Q: The target is an antibiotic biosynthesis monooxygenase from the Terrabacteria group.

Target sequence: MFVHMSIHHPKPGKSEDLIASMHRFGSALEGAAGLREVHTLKDSRTGKLIGLAIWESEEAFRAGVSAARSAVENDPLEDWEEASEGFWLSKV

Starting nanobody sequence: QVQLQESGGGLVQAGGSLRLSCAASGRTSSRYAIGWFRKAPGKEREFVAAISSSGGNTYYADSVKGRFAFSRDNAKNTVYLQMNSLKPEDTAVYYCVAMRDLGYLSDDSDEYDYWGQGTQVTVSS

A: None of these binders has been made or tested, so all structures and binding effects are predictions.

Q: With each chain numbered sequentially, binder G103 in CDR3 makes a backbone hydrogen bond to target H4. How does G103→L look for binding?

A: Promising: predicted binding improves greatly, making this mutant the best design so far. L103 keeps the bond and packs against target S84, E85 and G86, probably filling space that glycine leaves open. Binder R31 and E111 also gain hydrogen bonds to target E78 and S66, respectively.

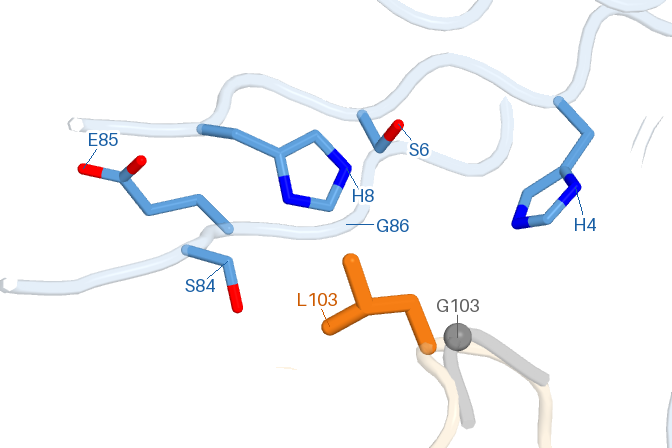
G103→L, with the old residue gray, the new one orange, and target residues including H4, S84, E85 and G86 blue. Throughout, dashed lines are the polar contacts of just the one model drawn; a bond that most other predictions lack is treated as absent in the text.

Q: Binder Y59 packs against target R62 and W88, while binder S30 and D110 only graze target E78 and R69, respectively. Is binding diminished with S30→Y, Y59→D and D110→I?

A: Yes, sharply, in the prediction. No reliable bound arrangement emerges. Losing the Y59 ring may contribute, but the swaps cannot be judged separately.

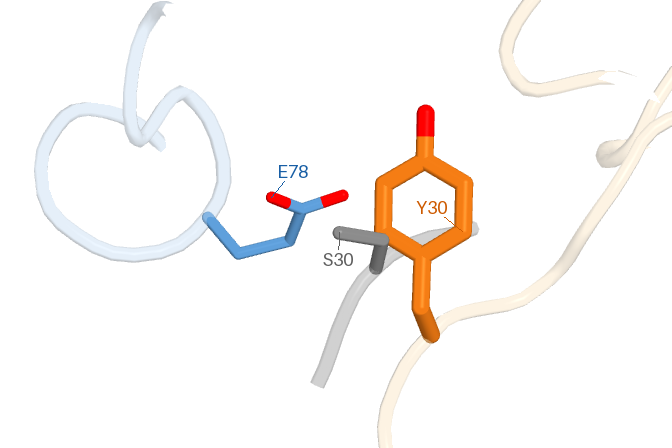
S30→Y near target E78, overlaid on the earlier design's pose.

Q: Binder R100 hydrogen-bonds to the backbone of target E73 and D75 and forms a salt bridge with E78. Binder M99 brushes target R69, and binder I34 has no steady contact. Does the mutant with I34→M, M99→A and R100→W bind less well than the best design so far?

A: Yes, it is predicted to bind far less well, and its placement is uncertain. Losing arginine's polar contacts is one plausible cause.

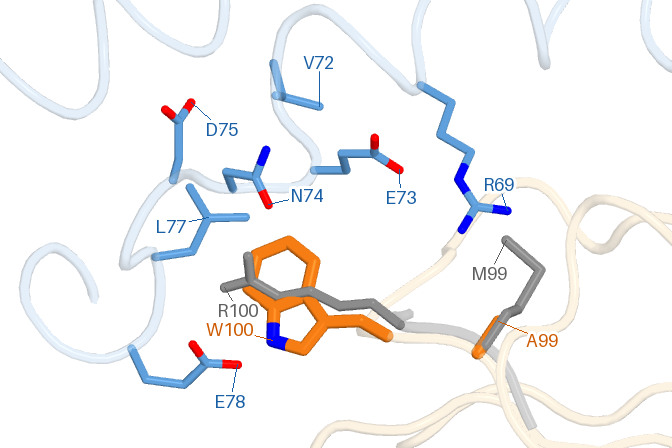
R100→W and M99→A near target R69, E73, D75 and E78, overlaid on the earlier design's pose.

Q: Should R100→K, at that same position facing target E73, D75 and E78, go into affinity maturation?

A: No; it is expected to undermine binding. Lysine keeps the hydrogen bonds to the backbone but loses the E78 salt bridge. Arginine's broader, branched tip probably serves both roles at once.

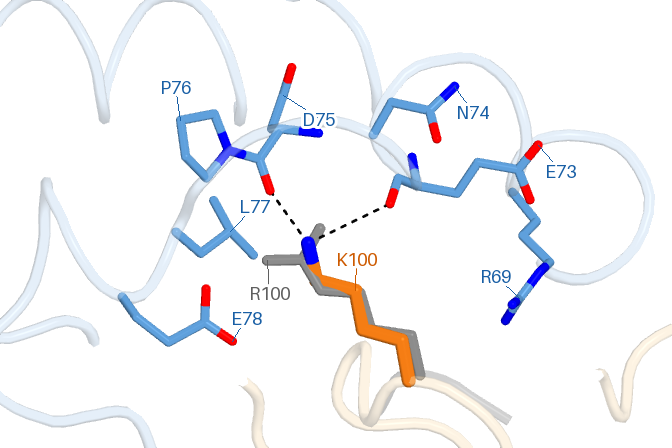
R100→K beside target E73, D75 and E78.

Q: Binder L103 bonds to target H4 and lies against S84, E85 and G86. How does L103→V look?

A: Poor; computed binding deteriorates badly. Valine keeps target H4 and E85 and picks up S6, but leaves S84 and G86. Binder R31 and Y104 also lose contacts, so branching close to the backbone may shift the loop.

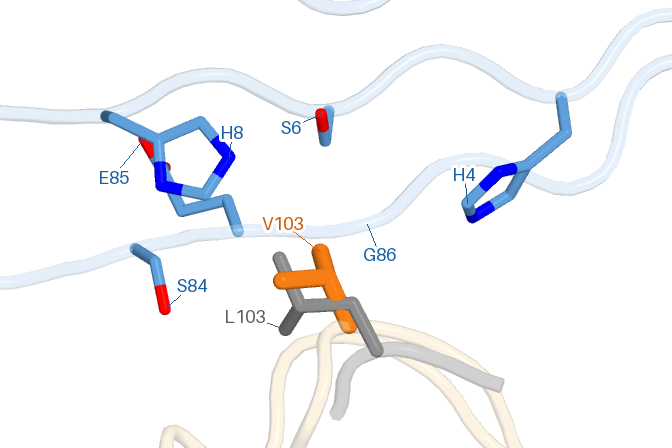
L103→V among target H4, S6, S84, E85 and G86.

Q: Binder S29 grazes target E78, and binder N57 hydrogen-bonds to the backbone of target G86. Binder L105 touches target W88 and makes a backbone hydrogen bond to R62. Is binding diminished with S29→R, N57→L and L105→V?

A: No; predicted binding is enhanced, and all three carry forward. R29 forms a salt bridge with target D79, L57 packs against target G86 and W88, and V105 keeps W88 but loses the R62 bond. Nonpolar packing around the tryptophan may help, though no swap is isolated.

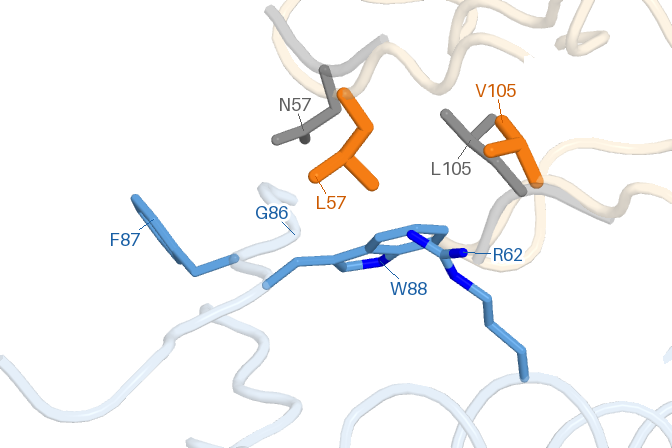
N57→L and L105→V near target R62, G86 and W88.

Q: Binder V105 now rests against target W88. Does the V105→A mutant bind less well than the best design so far?

A: Yes, far less well, as modelled. Alanine scarcely reaches W88, suggesting that this position needs more nonpolar bulk than a methyl group.

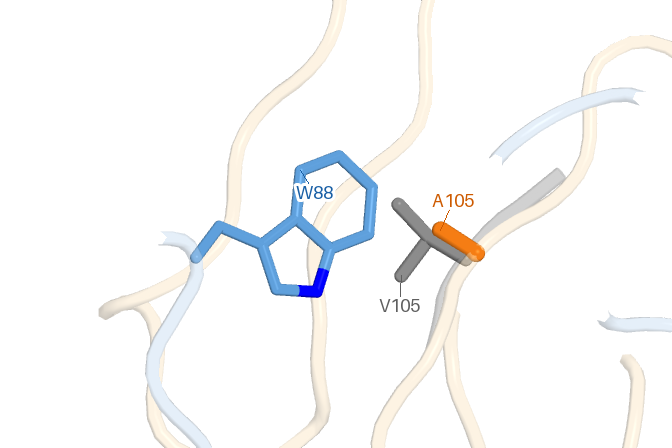
V105→A beside target W88.

Q: Binder S30 skims target E78, binder L57 contacts target G86 and W88, and binder Y104 sits against target V65 and S66. Should S30→Y, L57→V and Y104→N go into affinity maturation?

A: No; together they severely undermine predicted binding. Y30 packs against target E78, V57 keeps its partners, and N104 hydrogen-bonds to target R69. Binder L103 loses its packing, so removing the ring next door may unsettle CDR3.

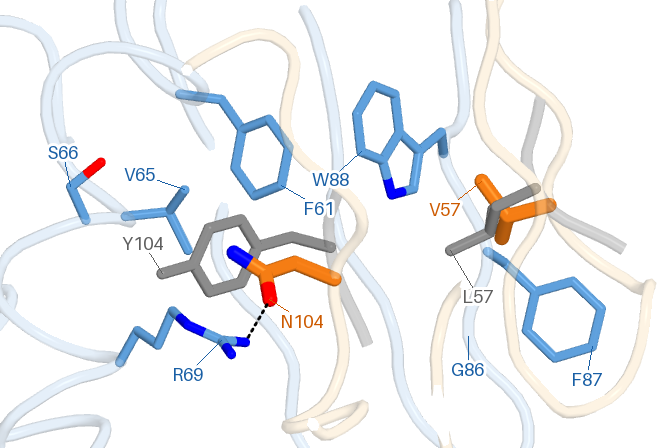
Y104→N and L57→V with target V65, S66, R69, G86 and W88.

Q: Starting from those same residues and contacts, how do S30→I, L57→H and Y104→T look?

A: Poor; modelled binding falls steeply. I30 packs against target E78, H57 bonds to G86 and lies along G86 to W88, and T104 bonds to R69. However, binder E111 loses its backbone bond to target R69, and binder D113 its salt bridge. The new contacts may not repay those losses and the missing tyrosine.

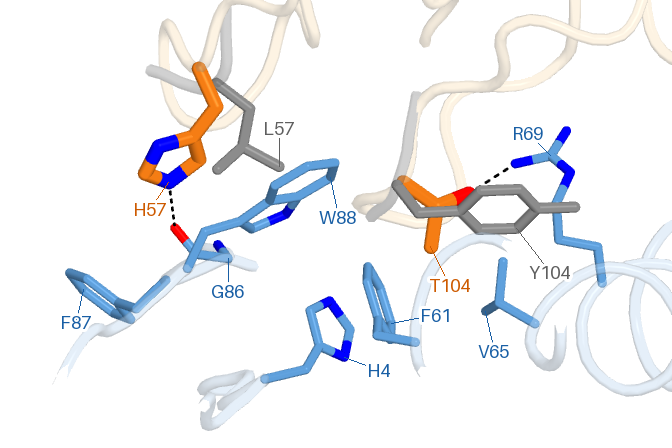
Y104→T and L57→H with target V65, R69, F87 and W88.

Q: Binder R29 pairs with target D79, binder S30 grazes target E78, and binder L103 contacts target H4 and S84 to G86. Is binding diminished with R29→E, S30→Y and L103→G?

A: No; it is predicted to be enhanced, and this becomes the best design so far. E29 only brushes target E78, Y30 packs against it, and G103 keeps just the H4 bond. Binder R31 gains packing with target E78 and E81, and binder Y104 with target F25, though R31 and E111 lose hydrogen bonds. Leucine helped earlier, so its value may depend on its surroundings, or the other swaps may outweigh its loss.

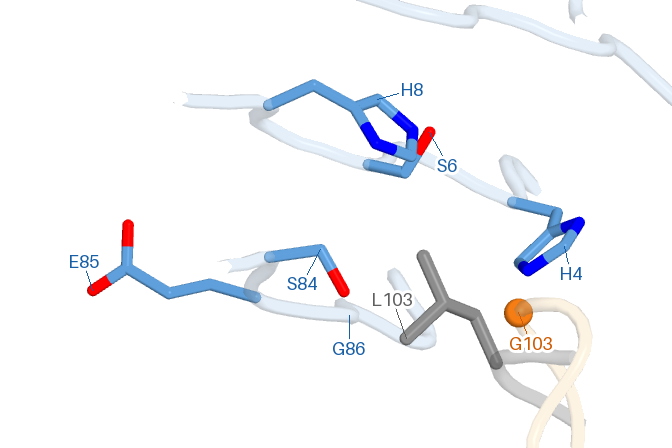
L103→G near target H4, S84, E85 and G86.

Q: Binder R31 forms salt bridges with target E78 and E81, as binder D113 does with target R69. Binder Y104 touches target F25, V65 and S66. Does the mutant with R31→V, Y104→L and D113→N bind less well?

A: Yes, far less well by prediction, with no dependable pose. Charge pairing and an aromatic ring disappear together, and either could matter.

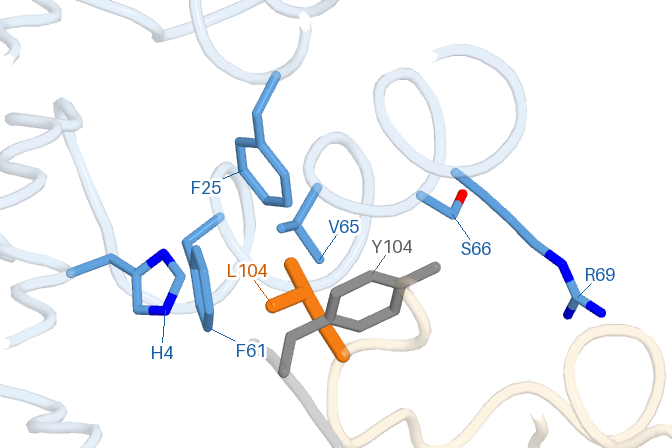
Y104→L near target F25, V65 and S66, overlaid on the earlier design's pose.

Q: Binder E29 brushes target E78, binder L57 covers target G86, F87 and W88, and binder V105 also meets W88. Should E29→S, L57→S and V105→L go into affinity maturation?

A: No; they are expected to weaken binding greatly. S29 has no steady contact, S57 bonds to the backbone of target G86, and L105 keeps W88 and regains the R62 bond. Binder R31 loses its salt bridge with target E78. That and the lost L57 packing are plausible causes.

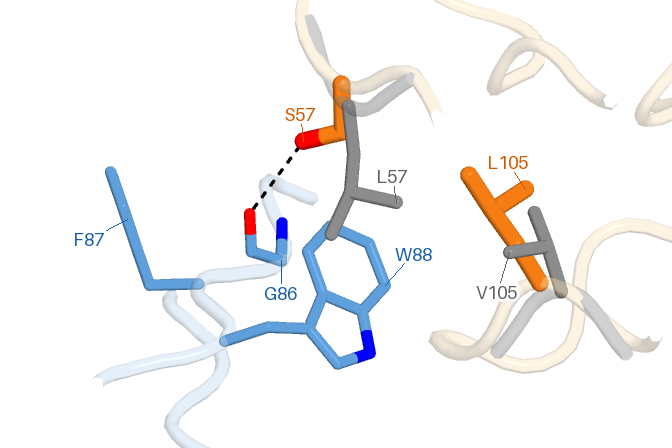
L57→S and V105→L beside target G86, F87 and W88.

Q: Binder L57 covers that same strand, binder L102 nestles against target R69, V72 and E73, and binder D107 forms a salt bridge with target R62. How do L57→V, L102→E and D107→S look?

A: Poor; predicted binding deteriorates sharply, and the complex is uncertain. Placing a negative charge beside target V72 and E73 could be costly, as could losing the salt bridge.

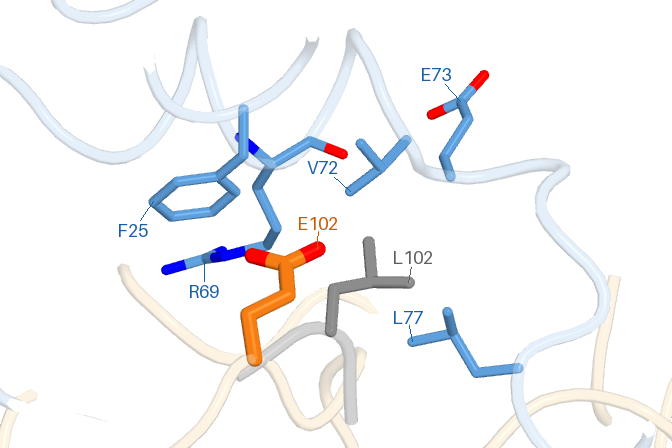
L102→E among target R69, V72 and E73.

Q: Is binding diminished by Y104→L alone, where the tyrosine meets target F25, V65 and S66?

A: Yes, computed binding is greatly diminished, with no trustworthy pose. Leucine is nonpolar, so the site probably needs the reach or flat shape of the ring as well.

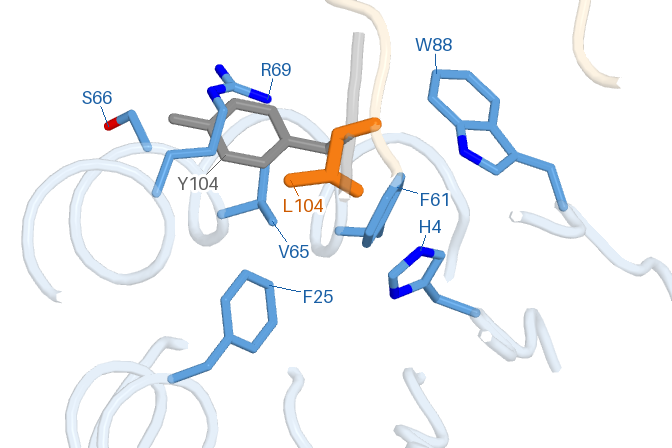
Y104→L among target F25, V65 and S66.

Q: Binder Y30 touches target E78, and binder Y59 bonds to target R62 and packs against it and W88. Binder E111 contacts target S66 and pairs with R69. Does the mutant with Y30→N, Y59→T and E111→D bind less well?

A: Yes, far less well in the prediction, and it cannot be placed reliably. Each side chain shortens and may fall short of its partners, but no contacts confirm this.

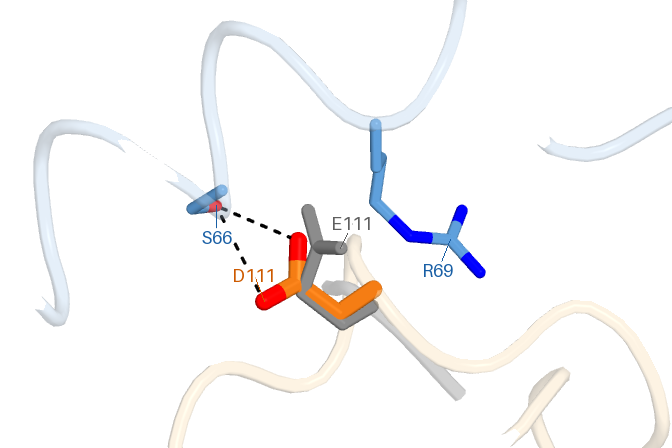
E111→D beside target S66 and R69.

Q: Binder R31 packs against and pairs with target E78 and E81. Should R31→E go into affinity maturation?

A: No; it is predicted to undermine binding severely, leaving no clear pose. Reversing the charge probably turns attraction to those glutamates into repulsion.

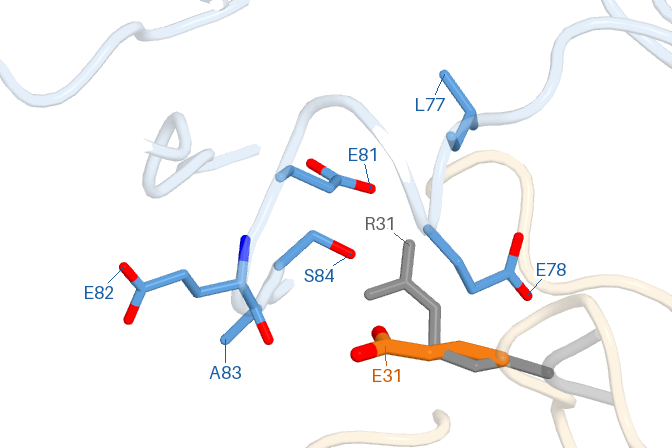
R31→E near target E78, E81 and E82.

Q: Binder L102 lies against target R69, V72 and E73. How does L102→V look?

A: Poor; modelled binding drops steeply, and no convincing complex forms. Valine is shorter and branches earlier, so it probably cannot fill the same space.

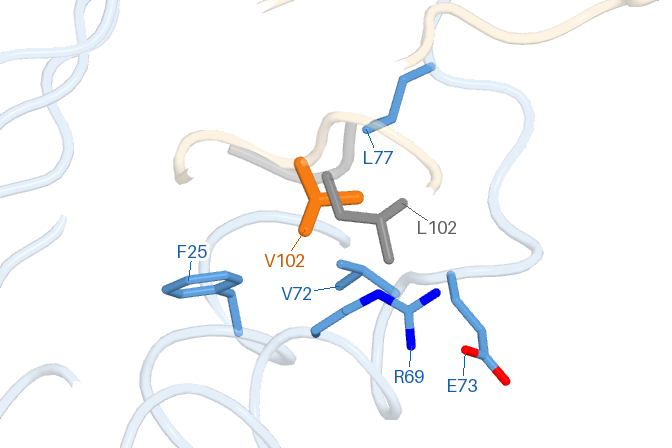
L102→V among target R69, V72, E73 and L77.

Q: Binder R31 engages target E78 and E81, binder L57 target G86 to W88, and binder Y59 target R62 and W88. Is binding diminished with R31→K, L57→F and Y59→R?

A: Yes, greatly, by prediction, and the pose is unresolved. R59 might repel target R62, phenylalanine might crowd the strand, or lysine might fail to replace arginine; the causes cannot be separated.

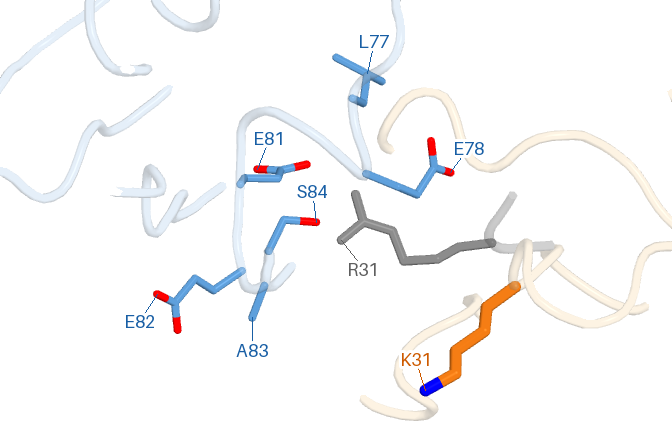
R31→K near target E78 and E81, overlaid on the earlier design's pose.

Q: Which design is best overall?

A: The one carrying S29→E, S30→Y, N57→L and L105→V relative to the start, with glycine restored at 103. It is predicted to bind far better than the starting nanobody, through a confidently modelled interface.

Final sequence: QVQLQESGGGLVQAGGSLRLSCAASGRTEYRYAIGWFRKAPGKEREFVAAISSSGGLTYYADSVKGRFAFSRDNAKNTVYLQMNSLKPEDTAVYYCVAMRDLGYVSDDSDEYDYWGQGTQVTVSS

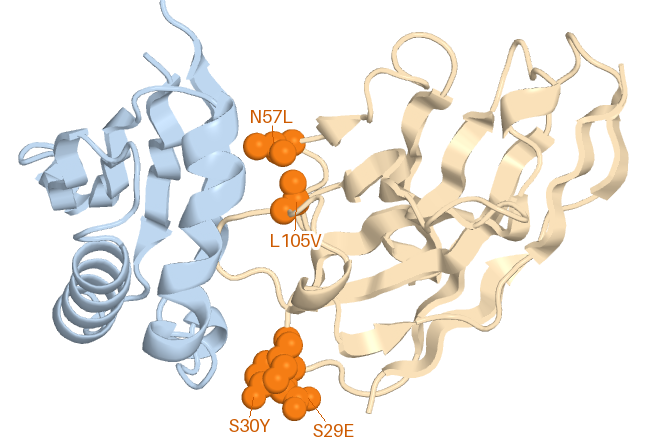
The final complex, with the target pale blue, the binder pale orange, and side chains that differ from the start as orange spheres.

Q: What does this target want from a binder?

A: The predictions favor well-fitted nonpolar and aromatic side chains. In CDR3, that means leucine at 102 against target R69, V72 and E73, tyrosine at 104 against target F25, V65 and S66, and at least valine's bulk at 105 against target W88. Binder L57 and Y59 also flank W88, and binder Y30 covers target E78, though their support comes only from combined swaps. Position 103 bonds to target H4 through its backbone and accommodates glycine or leucine.

They also favor complementary charges: binder arginines at 31 and 100 for the acidic stretch from target E73 to E81, binder D107 for target R62, and binder E111 and D113 for target R69, although those acidic binder residues are never varied alone. They disfavor a negative charge at 31, lysine at 100, valine at 102 or 103, loss of the ring at 104, and alanine at 105.